Side-chain replacements in a minibinder against CodY

A tyrosine near the start of a helix was the most distinctive residue of this site on CodY, the GTP-sensing transcriptional pleiotropic repressor of Bacillota. All structures and binding effects described here were computed, and none has been tested by experiment.

Target sequence: MVQIAFSTLSYSELEAIINIIGALEGNEGLLVASKIADQAGITRSVIVNALRKFESAGLIETRSLGMKGTYIKVLNEYLLEELKKKK

Starting binder sequence: DPIELLERIRRGGRLTRREARRIIRNEIDAFVNNVRRYVRTIRRILRRIRRGELSGEELEEGIEEILDHLSDIIDDLPYLIRRIRRILRQV

Predicted starting complex, target first:
């Protein structure tokens, strides 16, 4: 599941996921897509699309909090371990 | 291994032509798919406007959403071009 999900991402989207997961303290948190985009040098669209793909695969859960940002919860602990090792 | 390949790209490492073609294809496909999604949303809003289904604040919100999607497309283009050029330089 996790390996298949990685293979469906473009390299920009994979970079986005690594930055998103690396910004979480533990397995969940609130992130502002525009701030991550600015800090990582990627577009907001790439971040949003990467999140959409991972949520569709059942690996994360997201909830929009409007102007406060997007709440993200990692549902697959294997994903968290794999990505934390790389960052 | 996608993660290992990403790390090589990050540090300016060498790519084979086959690797570069695959990376570039994936970047372009992702961009095209995003644009298609944005266009579908824009067309849906335009149909509601044409049918008179949006007025006042709803019309303004609809137009602003269209502009936001167009702005995302505008931002994605130079980013895509820079990523492709970077990959080509690592071949």
């Amino acid at each position: 599941m996790v390996q298949i999900a990685f293979s469906t991402l473009s390299y920009s989207e994979l970079e986005a996921i690594i930055n998103i997961i690396g910004a979480l303290e533990g397995n969940e948190g609130l992130l502002v897509a525009s701030k991550i985009a600015d800090q990582a040098g990627i577009t907001r669209s790439v971040i949003v699309n990467a999140l959409r793909k991972f949520e569709s695969a059942g690996l994360i859960e997201t909830r929009s909090l409007g102007m406060k940002g997007t709440y993200i919860k990692v549902l697959n602990e294997y994903l968290l371990e794999e990505l934390k090792k790389k960052k | 291994d996608p993660i290992e390949l990403l790390e090589r790209i990050r540090r300016g490492g060498r790519l084979t032509r086959r690797e570069a073609r695959r990376i570039i294809r994936n970047e372009i496909d992702a961009f095209v798919n995003n644009v298609r999604r944005y266009v579908r949303t824009i067309r849906r809003i335009l149909r509601r406007i044409r049918r008179g289904e949006l007025s006042g604040e709803e019309l303004e919100e609809g137009i602003e959403e269209i502009l936001d999607h167009l702005s995302d497309i505008i931002d994605d283009l130079p980013y895509l071009i820079r990523r492709i050029r970077r990959i080509l330089r690592q071949v």

In the starting model, binder L5, L6 and I9 on helix 1 and I23 on helix 2 surrounded that tyrosine, target Y11. Helices 2 and 3 also met a largely polar stretch of the target, from I42 to R52. Each design made one replacement in the template, meaning the best binder so far.

Design 1. The replacement I23L, in binder helix 2, was predicted to be deleterious. Both isoleucine and leucine lay against target Y11, so the contacts did not explain the decline. The two are isomers that branch at different carbons, and isoleucine may have fitted the ring more closely. The template kept I23.

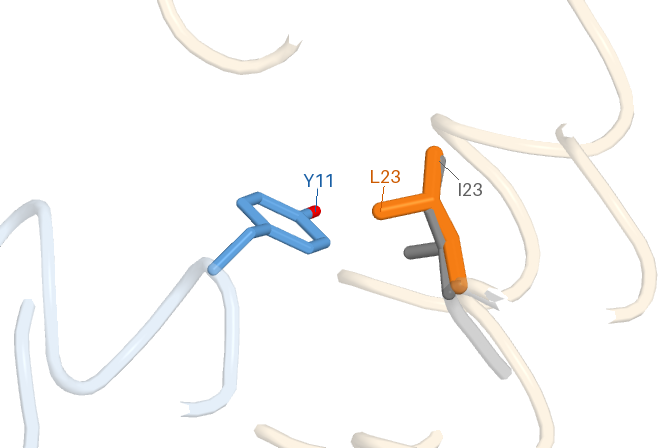
I23L beside target Y11, with the old side chain gray, the new one orange and target residues blue. The close-ups each come from a single predicted structure, whose polar contacts are dashed; a bond that most other predictions lack is treated as absent in the text.

Design 2. Y38F, also in helix 2, left computed binding about the same. Removing the hydroxyl ended a hydrogen bond to target S45, although the phenylalanine ring still touched that serine. An exposed hydrogen bond competes with water, which may be why this one seemed dispensable. Y38 stayed.

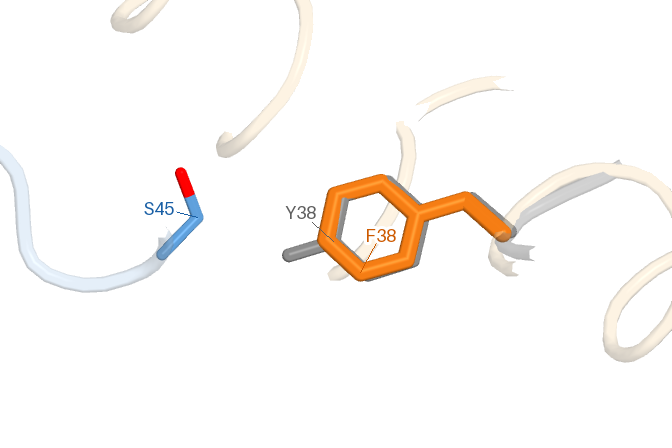
Y38F shown with target S45.

Design 3. With N34Q in helix 2, the modelled interface deteriorated. Asparagine had rested against target N49, and the longer glutamine added a hydrogen bond to it. Elsewhere, binder R83 gained contact with target S12, but binder I23 lost target Y11 and binder Y79 lost target V46. The new bond may have come at the expense of nonpolar packing, and N34 was retained.

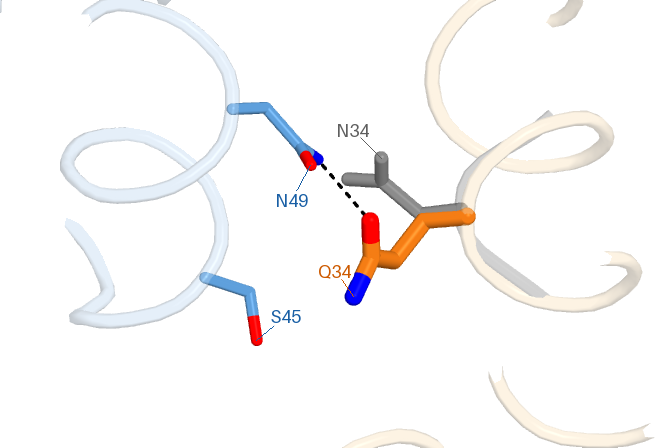
N34Q shown with target S45 and N49.

Design 4. Computed binding went down with N34Y. The tyrosine touched target S45 in place of N49. Binder E27 gained a hydrogen bond to target S10, but binder Y79 lost its hydrogen bond to target S12 and its contacts with S12 and I42. Both larger residues at position 34 had thus disturbed other contacts, suggesting limited room there. The template was unchanged.

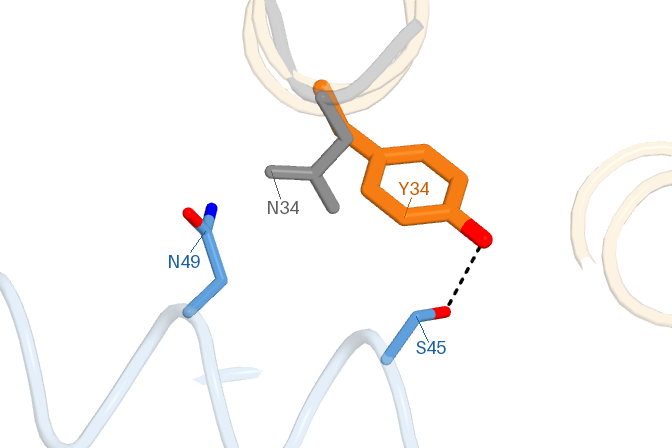
N34Y shown with target S45 and N49.

Design 5. Y79R, in helix 3, was predicted to be beneficial. Tyrosine had hydrogen-bonded to target S12 and lain against I42, T43 and V46. Arginine kept T43, reached A37 and formed a salt bridge with target D38.

The binder also shifted on the target. Binder R10 gained a hydrogen bond to the backbone of target K86, binder N34 gained one to target S45, and binder A30 met target V46. In exchange, binder I3 left target F6, and binder E27 lost its bonds to the backbone of target Y11 and S12. The charge pairing plausibly helped, but its effect could not be separated from the repositioning. This design became the template.

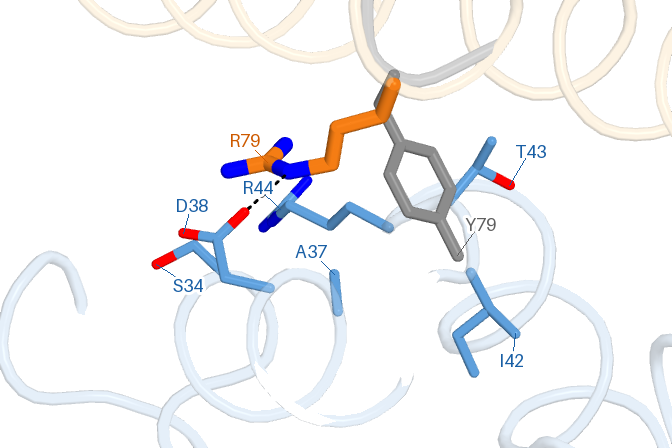
Y79R, with the old binder laid onto the new pose, among target S34, A37, D38, I42, T43 and R44.

Design 6. The modelled interface deteriorated when A30K was introduced in helix 2. Alanine had sat against target S45 and V46. Lysine left both, touching N49 and forming a salt bridge with target E13, while also approaching the positive K53. Helix 1 gained some contacts, but binder L6 lost target Y11, binder R10 lost its bond to target K86, and binder N26 lost target S10. Repulsion and these losses probably outweighed the salt bridge, and A30 remained.

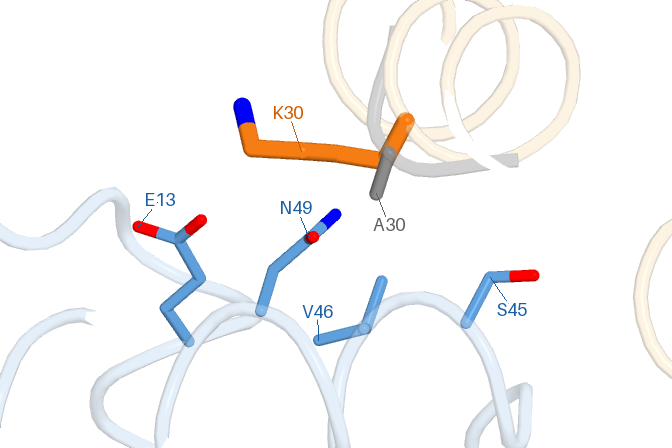
A30K shown with target E13, S45, V46 and N49.

Design 7. Computed binding went up with P2E, at the start of helix 1. Proline had touched target L14, whereas glutamate lay along target S10 and Y11. No salt bridge appeared, so the benefit may have come from a longer, more flexible side chain reaching the tyrosine. E2 was carried forward with R79.

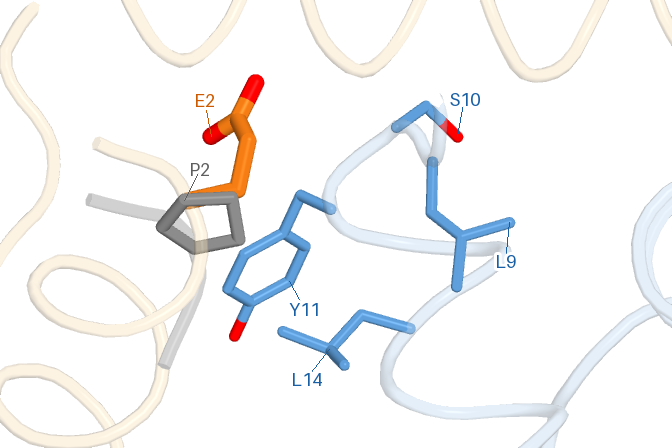
P2E shown with target L9, S10, Y11 and L14.

Design 8. The neighboring replacement I3F was predicted to be deleterious. Isoleucine had contacted target L14; phenylalanine kept that contact and added target F6 and K86, while binder L6 gained target E15. An aromatic ring might seem well suited to this partly hydrophobic patch, and the added contacts offered no explanation for the result. The template kept I3.

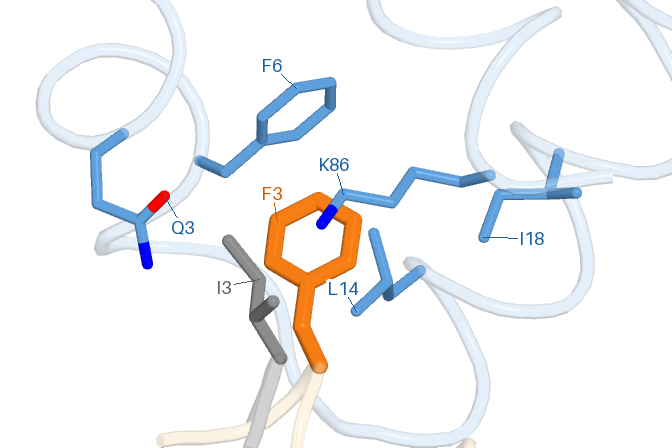
I3F shown with target Q3, F6, L14, I18 and K86.

Design 9. When I23L was made in the current template, computed binding went down sharply. Leucine again touched target Y11, as isoleucine had, and the only loss was between binder A30 and target S45. That hardly accounted for so large a decline, but the agreement with design 1 suggested that shape mattered beside the ring. I23 stayed.

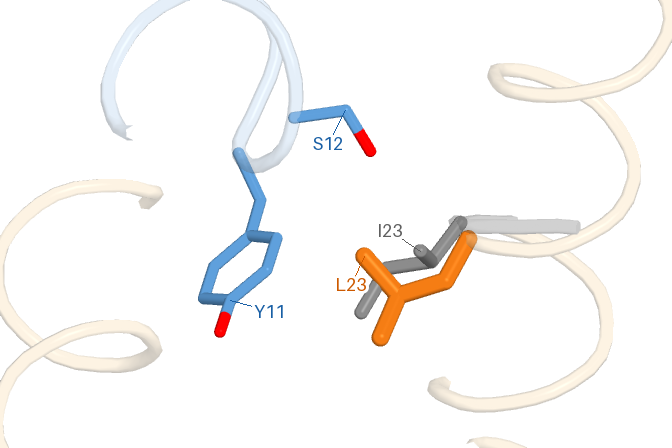
I23L shown with target Y11 and S12.

Design 10. E27D, in helix 2, improved the modelled interface. Aspartate preserved the hydrogen bond to target S12, though it lost glutamate's additional packing there. On helix 1, binder I3 regained target F6, binder L6 touched target E15, and binder E7 formed a salt bridge with target K86. Shortening the acid by one carbon may have let that helix settle more favorably. D27 joined the template.

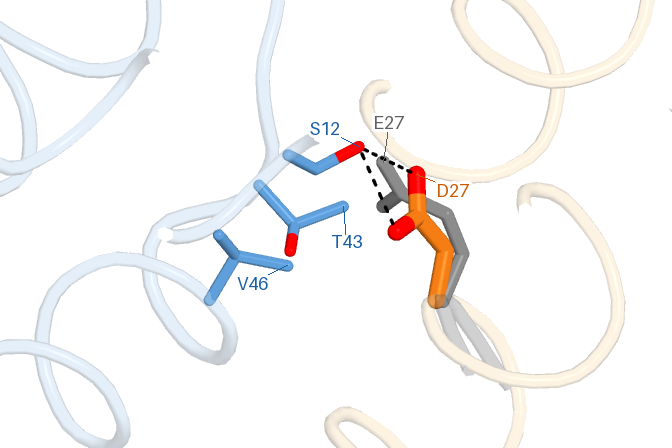
E27D shown with target S12, T43 and V46.

Design 11. Y38F was predicted to be neutral in this template. Binder Y38 now hydrogen-bonded to target R44, and phenylalanine made no lasting contact with the target. Binder N34 also lost its packing against target S45, and binder R37 its hydrogen bond to target N49. As in design 2, the hydroxyl appeared to contribute little, and Y38 was left in place.

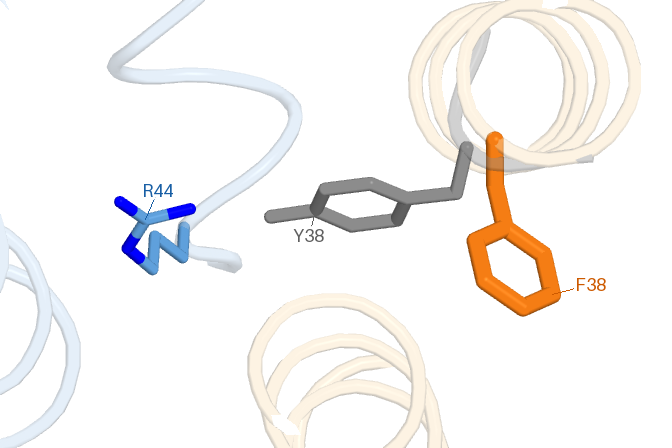
Y38F shown with target R44.

Design 12. Computed binding held roughly steady with A30V. Valine kept alanine's contacts with target S45 and V46 and added N49, while binder R37 lost its hydrogen bond to N49. Together with design 6, this suggested that a compact nonpolar residue fitted here better than a long, positive one. The template retained alanine.

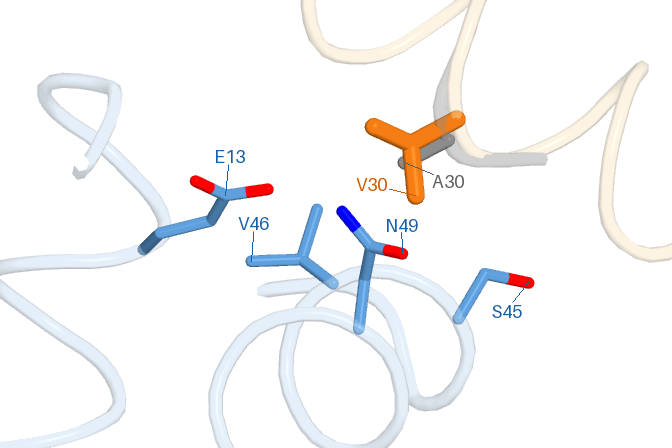
A30V shown with target E13, S45, V46 and N49.

Design 13. E2M made no appreciable difference to the modelled interface. Glutamate touched target Y11 in this template, and methionine touched both S10 and Y11. The contact between binder I3 and target F6 disappeared, as did the bond from binder R37 to target N49. Because an uncharged side chain did about as well, the gain in design 7 probably reflected reach or the removal of proline more than charge. E2 was kept.

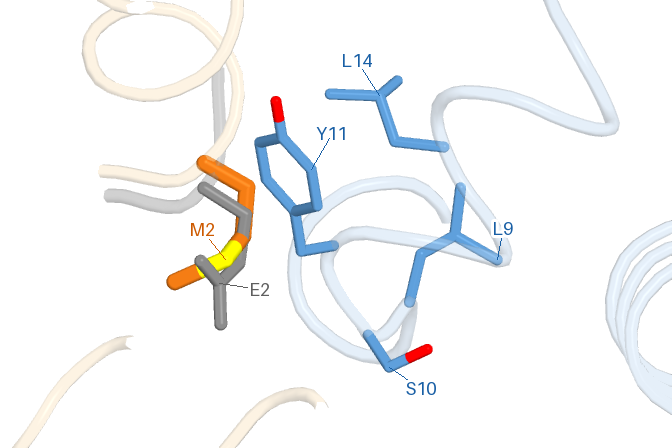
E2M shown with target L9, S10, Y11 and L14.

Design 14. In helix 1, L5W was predicted to be neutral. Tryptophan lay against target Y11 just as leucine had, while binder I3 lost target F6. The larger ring system found no additional partner, which may explain why its bulk brought no advantage. L5 remained.

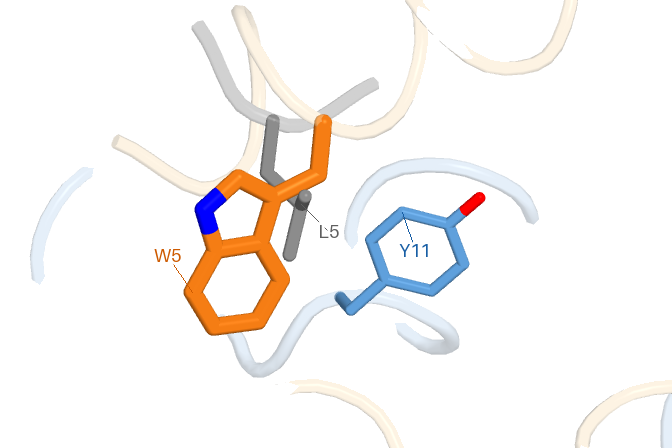
L5W shown with target Y11.

Design 15. With L5I, computed binding was essentially unchanged. Isoleucine preserved the contact with target Y11, although binder I3 lost target F6 and binder E7 lost its salt bridge with target K86. Position 5 therefore seemed to tolerate varied hydrophobic shapes, unlike position 23 beside the same tyrosine. The template kept leucine.

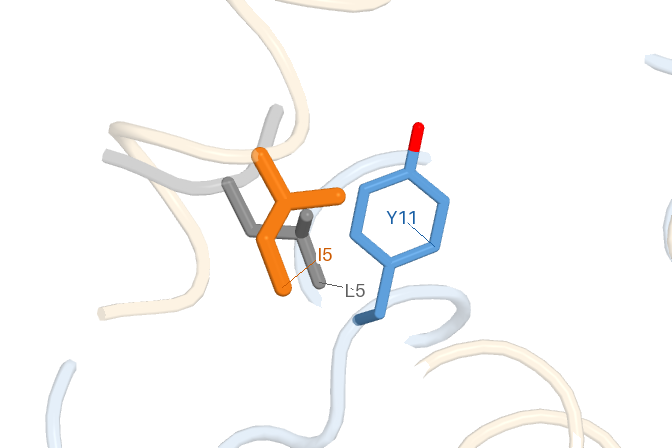
L5I shown with target Y11.

Design 16. L80Y, in helix 3, was predicted to be strongly deleterious. Leucine had rested against target T43, but with tyrosine the binder could not be placed reliably on the target, so no new contacts could be assigned. The rigid ring may have been too large for the space beside T43. L80 was retained.

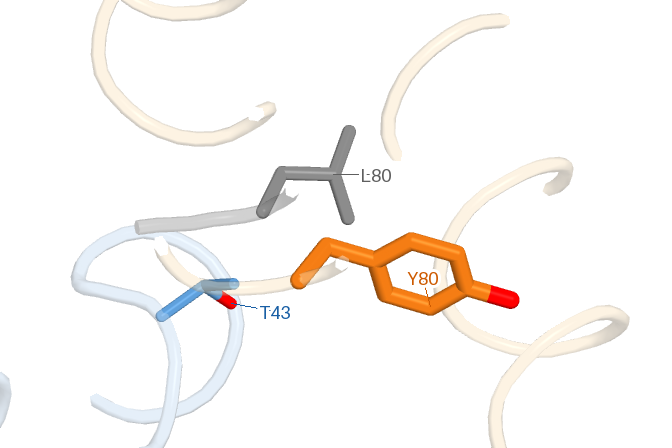
L80Y shown with target T43.

The best binder overall was design 10, which combined P2E, E27D and Y79R. Its interface was modelled with confidence, and its computed binding was far better than that of the starting binder.

Final binder sequence: DEIELLERIRRGGRLTRREARRIIRNDIDAFVNNVRRYVRTIRRILRRIRRGELSGEELEEGIEEILDHLSDIIDDLPRLIRRIRRILRQV

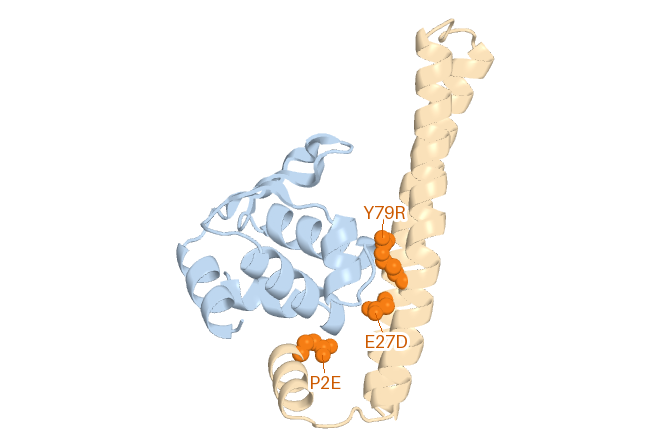
The whole final complex, with the target pale blue, the binder pale orange and the side chains that differ from the start as orange spheres.

The predictions favored a largely hydrophobic cover over target F6, Y11 and L14, supplied by binder I3, L5, L6 and I23. Isoleucine was preferred at positions 3 and 23, position 5 accepted several hydrophobic residues, and position 2 suited a long, flexible side chain reaching Y11.

On the polar surface, they favored a short acid at binder position 27 for target S12, asparagine at 34 near target S45, and arginine at 79 for target D38. Position 30 suited alanine or valine, and position 80 leucine, while tyrosine and phenylalanine were interchangeable at 38. Binder D76 bonded to target R44 and S45, binder R83 to target S12, E15 and G41, and binder R86 to the backbone of target A40 and G41, although none of these positions was varied.

The replacements to avoid, according to the models, were leucine at binder position 23, lysine at 30, glutamine or tyrosine at 34, phenylalanine at 3 and tyrosine at 80. An added contact or hydrogen bond was not enough to raise computed binding, particularly when it displaced packing elsewhere.